A phenylalanine in one of the target's loops touches all three CDRs of the starting nanobody. The target is a molybdenum cofactor sulfurase middle domain-containing protein from Bacillaceae, and the sequence may cover just one domain of it. All structures and binding outcomes here are predictions, with no experiment behind them.

Target: MLIGYMKKIVRHPVKSFYGESVQKSKIMEYGLYGDRSHAYLDEKRKGEFLTITQFPEMVRYKARFAGEEFMDEYPKVEIMTPEGKVADWKDEEIIKEIENKSKRKISTIEYSPSHVPLGSIAEEHI

Starting nanobody: QVQLVESGGGLVQAEGSLRLSCLVSGDILRILQLGWYRQAPGKQREFVARIVFDVKEYYADSVRGRFTISKDNSKKTLYLQMGSLQPEDTAVYYCRLETPDDYWGQGTQVTVSS

Co-folded model of the target and the binder:
């Protein structure tokens, strides 16, 4: 007897990394909670995103939110490397690994969970 | 569905000023970066300025201190304030919007005369 299939939600905490499958997510004005809310920047290219064009192996790095979703703070972002190492996305060794493999100097950037998209008007404090 | 329309270009004398506008229309999306690029005749398109994740601004070295990028969320408009213009600033200026997808405007001509 077929009992059904569970649809999964896929989101990408870190731009250009492999996403995560979750059974639920908050829905924000911009879409799924924290989707592409974190990124590595290529400092040599004046803050362009590090992408699979510069670093094809990015597709083999998996990112997930490790914890509860809050409106004023992201949970920790965990990375699994292609070799299976698990660490925080800003971990010193992860950053060095990415720099070594990509031949790029990188920095990190993230949005606030409460970020208001272009064209929205924040009504707070009025 | 998302469209970018630049305006504010024109002819200006050296040392003059212009403000470019880029009106964003279409559905509200997550904005990863907003920026300005330019292309002079016979040259490749080059970076001018960008705002990344609404928190960090970058400028090309050739325009740092003379140009200012800004935006007005309620008007869905990106701006480029250009001061101390020189003939080498002559180009078609394009606005760029990166969401998960990448969008470019049609461009606006800026011509700086001697």
């Amino acid at each position: 007897m077929l009992i059904g299939y569970m649809k999964k939600i896929v989101r990408h905490p870190v731009k250009s990394f492999y996403g995560e499958s979750v059974q639920k997510s908050k829905i924000m004005e911009y879409g799924l909670y924290g989707d592409r809310s974190h990124a590595y920047l290529d400092e040599k290219r004046k803050g362009e995103f590090l992408t699979i064009t510069q670093f094809p192996e990015m597709v083999r790095y998996k990112a997930r939110f490790a914890g509860e979703e809050f409106m004023d703070e992201y949970p920790k972002v965990e990375i699994m490397t292609p070799e299976g190492k698990v660490a925080d996305w800003k971990d010193e060794e992860i950053i060095k690994e990415i720099e070594n493999k990509s031949k790029r100097k990188i920095s990190t950037i993230e949005y606030s969970p409460s970020h208001v998209p272009l064209g929205s008007i924040a009504e707070e404090h009025i | 569905q998302v469209q970018l329309v630049e305006s504010g270009g024109g002819l200006v004398q050296a040392e003059g000023s212009l403000r470019l506008s880029c009106l964003v229309s279409g559905d509200i999306l997550r904005i990863l970066q907003l920026g300005w690029y330019r292309q002079a005749p016979g040259k490749q398109r080059e970076f001018v300025a960008r705002i990344v994740f609404d928190v960090k601004e970058y400028y090309a070295d050739s325009v740092r201190g003379r140009f200012t990028i800004s935006k007005d969320n309620s008007k869905k408009t990106l701006y480029l304030q250009m001061g101390s213009l020189q003939p080498e600033d002559t180009a078609v200026y394009y606005c760029r919007l990166e969401t998960p997808d990448d969008y470019w405007g049609q461009g606006t001509q800026v011509t700086v005369s001697s």

Numbering runs sequentially along each chain and follows no antibody scheme. The phenylalanine is target F49. Nearby are the target's strand residue I109, Y111 just beyond it, the charged K15, K46 and E48, and a loop carrying P117 and L118. Each step mutates the reference, meaning the best binder so far, and is compared with it.

The first step is V55W, at a CDR2 valine that rests on target I109. Computed binding drops sharply. No reliable pose emerges, perhaps because the indole finds no room against the strand.

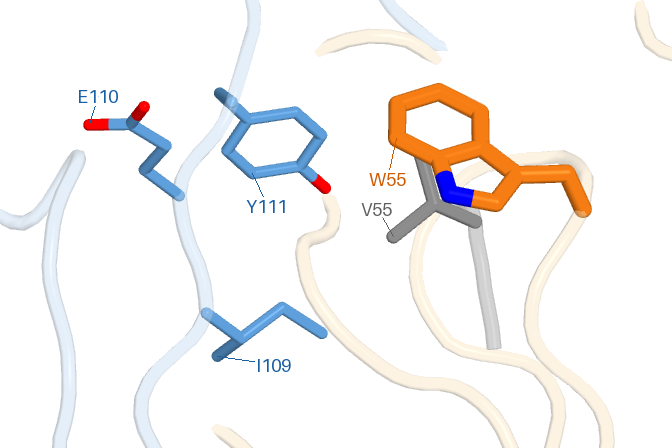
V55W laid onto the earlier pose near target I109, E110 and Y111, with the old side chain gray, the new one orange and target residues blue. In every panel, a dashed line is a polar contact in that particular model; some don't hold up in repeat predictions, and the text doesn't count them.

F53L replaces a CDR2 ring nestled among target S37, H38, A39, F49, I109, E110 and Y111. The variant is predicted to bind far more weakly. Its placement is uncertain, and short, branched leucine may be the wrong shape for this pocket.

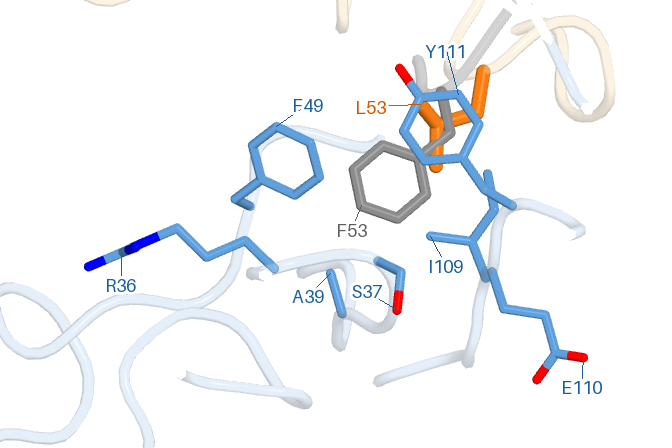
F53L with target S37, A39, F49, I109 and Y111.

D54L changes the neighboring aspartate, which touches target H115. Computed binding is about level, and the reference stays. Leucine meets target P117 instead, apparently an even trade.

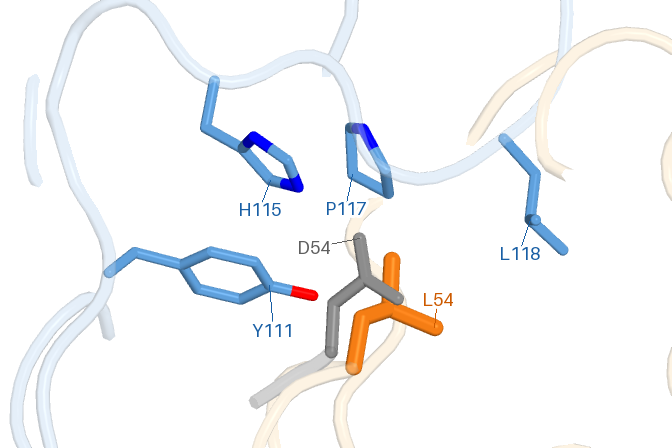
D54L with target Y111, H115, P117 and L118.

Q33M+F53A alters a CDR1 glutamine lying on target F49 together with the pocket phenylalanine. This is a poorer predicted binder. M33 still touches target F49, but A53 has no lasting contact and the binder shifts. An emptied pocket is a plausible cause, though the two effects cannot be separated.

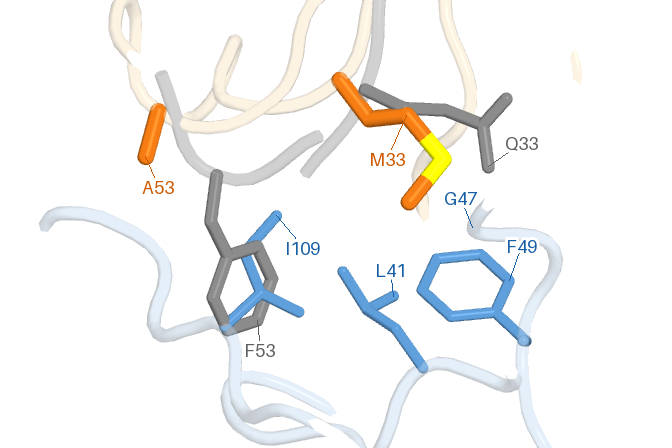
Q33M+F53A with target L41, G47, F49 and I109.

I28L swaps a CDR1 residue that only grazes target S120. Computed binding goes down. Leucine makes no stable contact, and elsewhere binder R30 leaves target Y111 while binder R96 loses its salt bridge to target E48. The effect may be indirect, through the shape of CDR1.

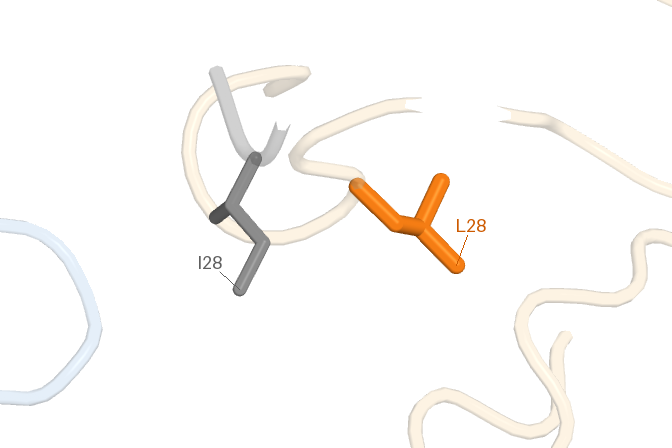
I28L, with no target residue near enough to draw.

L32F enlarges a CDR1 side chain lying against target K15 and F49. The variant is expected to be a stronger binder and becomes the reference. The ring keeps both partners and adds target R36, plausibly because a flat aromatic face suits both the neighboring ring and the long basic side chains.

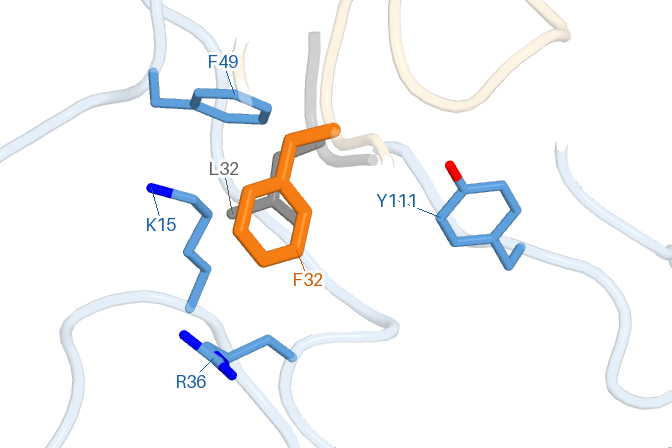
L32F with target K15, R36, F49 and Y111.

I31P+F53M combines the pocket position with a CDR1 isoleucine that touches target L118 and hydrogen-bonds through its backbone to target Y111. The pair is predicted to bind more tightly, and both mutations are carried forward. Each keeps its predecessor's contacts, while binder L29 gains a backbone hydrogen bond to target L118 and binder I28 reaches target P117. Proline may steady CDR1, and flexible methionine may fit where leucine seemingly cannot, but neither can be credited alone.

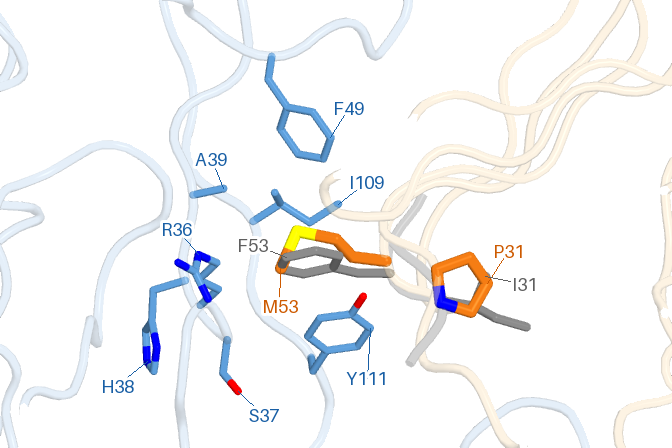
I31P+F53M with target S37, H38, A39, F49, I109 and Y111.

R30H replaces a CDR1 arginine that lies against target Y30, Y111 and H115 and hydrogen-bonds to target S37 and the D35 backbone. Computed binding hardly moves, so arginine stays. Histidine retains only target Y30, and the binder's L29 backbone bond goes. New packing of binder P31 on target K15, R36 and F49 may compensate.

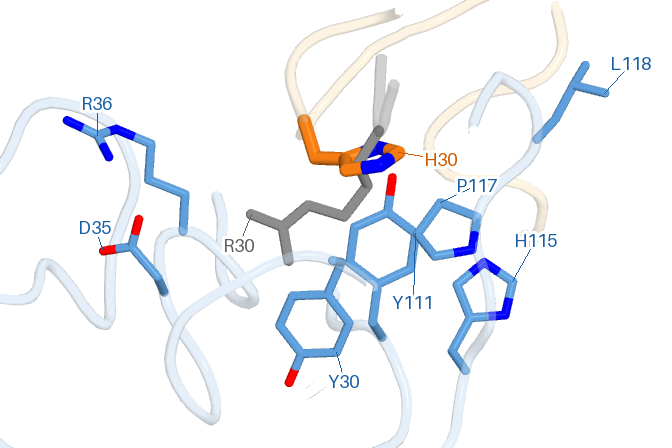
R30H with target Y30, D35, R36, Y111 and H115.

P31W+Q33L changes the proline on target Y111 and L118, plus the glutamine, which now hydrogen-bonds to target E48 as well as touching F49. The result is expected to be a weaker binder. W31 keeps the bond to target Y111 but leaves L118, and L33 cannot hydrogen-bond to target E48. Either loss could matter.

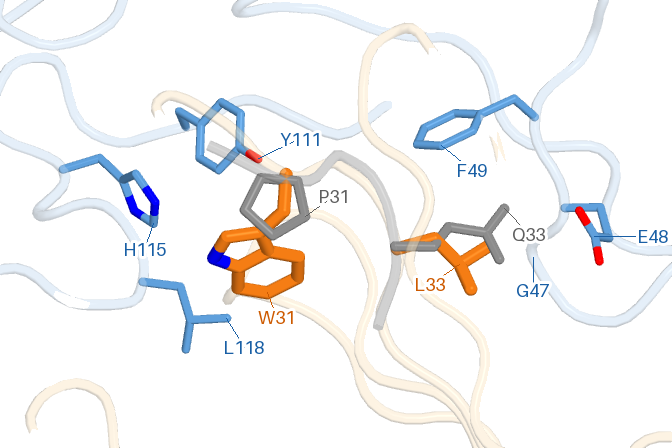
P31W+Q33L with target E48, F49, Y111 and L118.

F32V shrinks the ring that sits among target K15, R36, F49 and Y111. Predicted binding is essentially unchanged, and F32 is retained. Valine makes only a backbone hydrogen bond to target Y111, while binder P31 takes over the other partners. CDR1 seems able to cover this patch in more than one way.

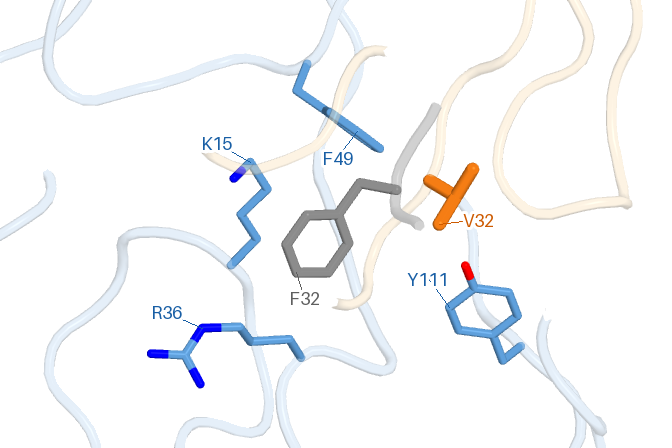
F32V with target K15, R36, F49 and Y111.

R50D reverses the charge of a CDR2 arginine that forms a salt bridge with target E48 and a hydrogen bond to the target K46 backbone. Computed binding falls. Aspartate merely brushes target G47, and is probably both too short and wrongly charged to hold this loop.

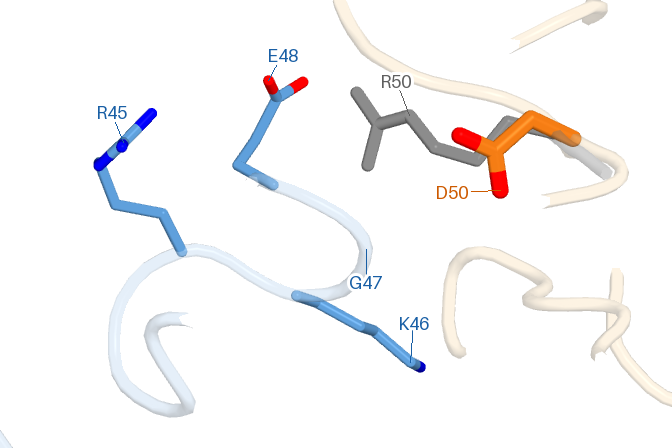
R50D with target R45, K46, G47 and E48.

R30S returns to the arginine spanning target Y30, D35, S37, Y111 and H115. This is a much poorer predicted binder. Serine holds nothing consistently, and the backbone bonds from binder L29 and P31 disappear. Histidine loses those too without penalty, so its remaining contact with target Y30 may be part of the difference.

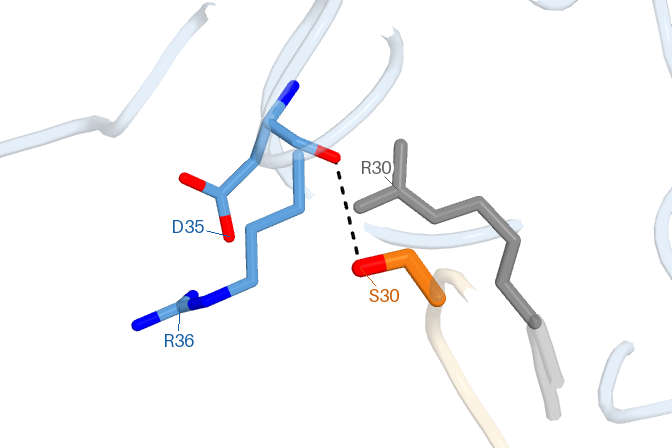
R30S with target D35 and R36.

Y59K alters a CDR2 tyrosine in only glancing contact with target K46. Computed binding holds steady, and the reference stands. Lysine is just as peripheral, which likely explains the indifference.

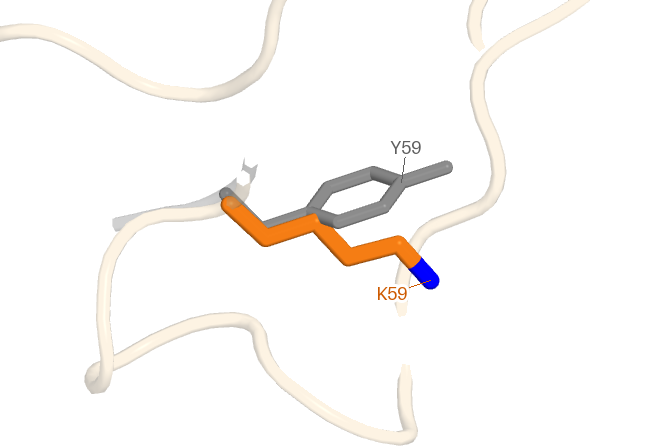
Y59K, with no target residue within drawing range.

V52I+R96P changes a CDR2 valine on target G47, F49 and I109, and a CDR3 arginine paired with target E48. The variant is predicted to bind much more weakly. I52 keeps its contacts and adds target L41, whereas P96 loses the salt bridge, and the binder's hold on target P117 and L118 loosens. Proline may distort the base of CDR3, though it is not tested alone.

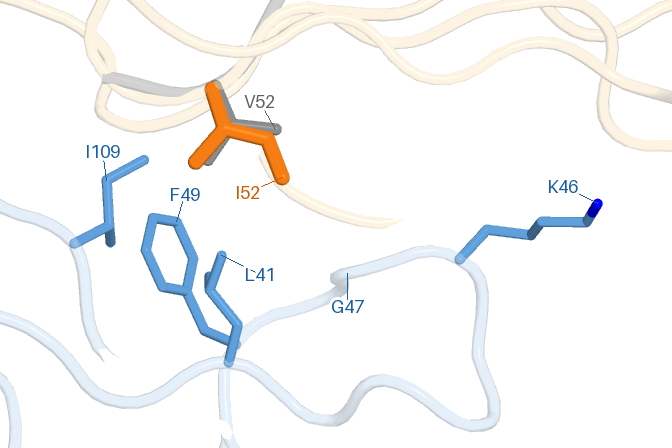
V52I with target L41, G47, F49 and I109.

V52Y puts an aromatic ring at that same site between target G47, F49 and I109. Computed binding goes down steeply. The binder has no dependable placement, suggesting that the space is too tight for tyrosine.

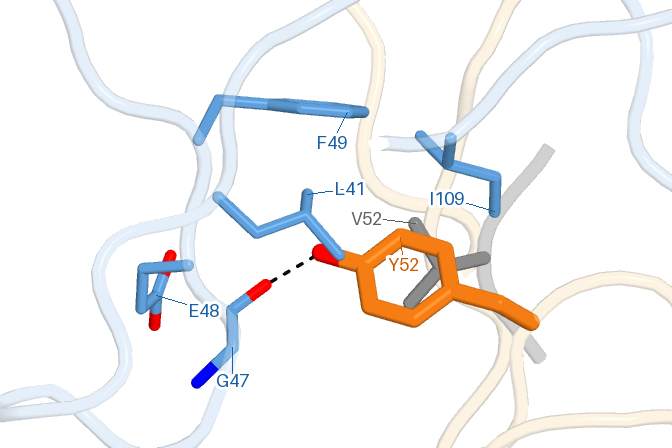
V52Y with target L41, G47, F49 and I109.

I28V+P31L changes the isoleucine, now against target P117 and G119, and the proline on target Y111 and L118. The pair is expected to be a far weaker binder. V28 loses contact, L31 keeps only the bond to target Y111, and binder V24 and L29 both leave target L118. CDR1 appears to release this loop, through either mutation or both.

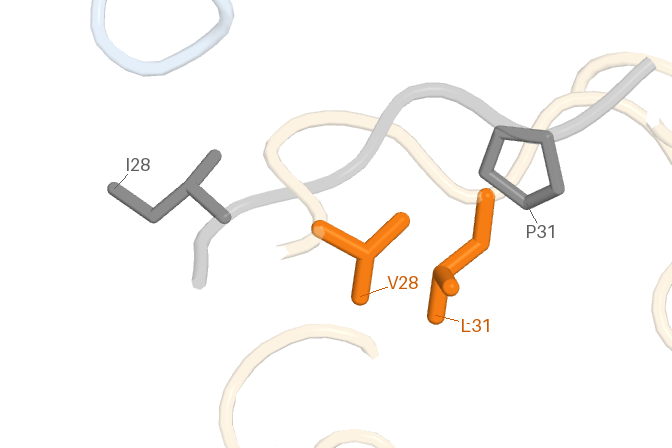
I28V+P31L, with no target residue close enough to show.

T99E places an acid at a CDR3 threonine that has no lasting target contact. This is a better predicted binder and becomes the reference. Glutamate forms a salt bridge with target K15 and lies against F49, so its length and charge probably put an idle position to use.

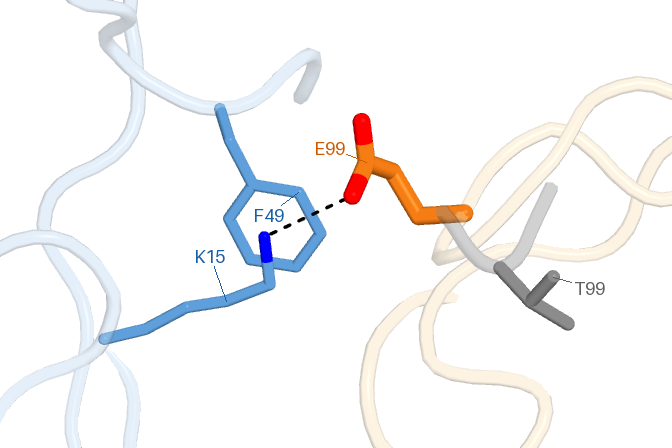
T99E with target K15 and F49.

R30Y replaces the arginine, which here touches target Y30 and Y111, bonds to the D35 backbone and sits near the like-charged R36. Computed binding is much lower. Tyrosine keeps both aromatic partners but not the hydrogen bond, and binder L29 and P31 leave target L118. Its bulk may displace CDR1, but since histidine also gives up backbone bonds, the contacts do not fully explain the drop.

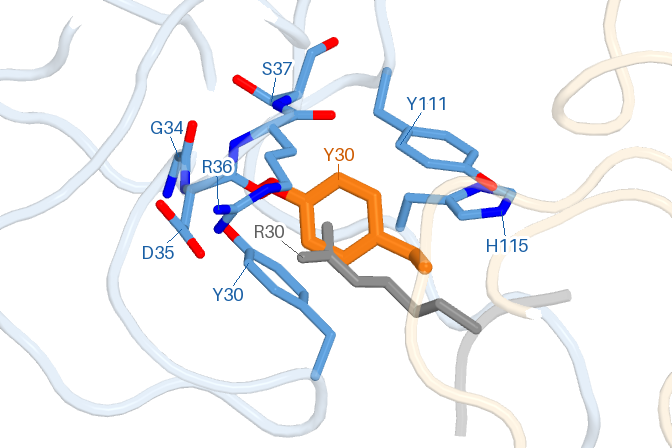
R30Y with target Y30, D35, R36, Y111 and H115.

M53A+E99S trims the methionine in the pocket by target F49 and the glutamate paired with target K15. The variant is predicted to bind far more weakly. A53 touches only target I109 and Y111, S99 makes no stable contact, and the binder moves. Losing pocket filling and a salt bridge together is the likely cause, in unknown proportions.

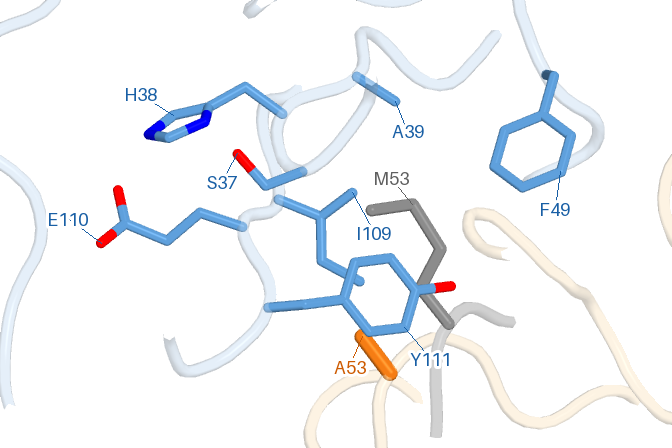
M53A with target S37, A39, F49, I109 and Y111.

The best design overall carries I31P+L32F+F53M+T99E. It has a confidently modelled interface and is expected to be a much stronger binder than the start.

Final nanobody: QVQLVESGGGLVQAEGSLRLSCLVSGDILRPFQLGWYRQAPGKQREFVARIVMDVKEYYADSVRGRFTISKDNSKKTLYLQMGSLQPEDTAVYYCRLEEPDDYWGQGTQVTVSS

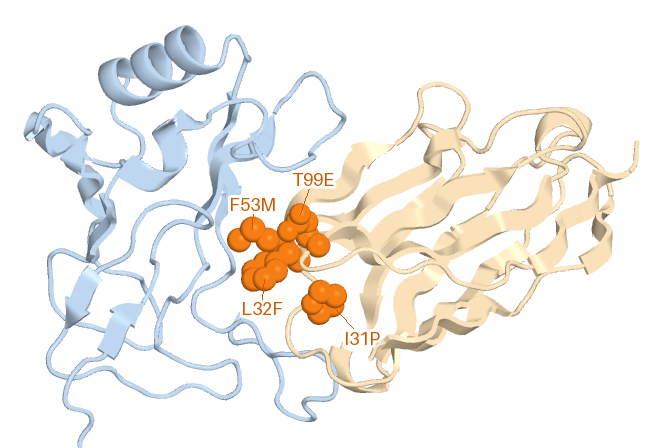
The final complex, with the target pale blue, the binder pale orange and side chains that differ from the start as orange spheres.

The predictions favor a binder that surrounds target F49 with closely fitted nonpolar side chains. Binder position 53 suits methionine or phenylalanine in the pocket by target I109 and Y111; leucine fares badly, as do both pairs containing alanine. Binder positions 52 and 55 favor valine over large aromatics. At binder position 32, phenylalanine improves on leucine, although valine matches it once P31 and M53 are present.

Around this core, the predictions favor complementary charges: glutamate at binder position 99 for target K15, and arginine at 50, probably also at 96, for target E48. An acid at 50 is best avoided. In CDR1 they favor keeping I28 and P31, with the loop lying along target P117 and L118, and arginine or histidine at 30 over serine or tyrosine. Binder positions 54 and 59 each tolerate the one substitution tried and look the freest to vary.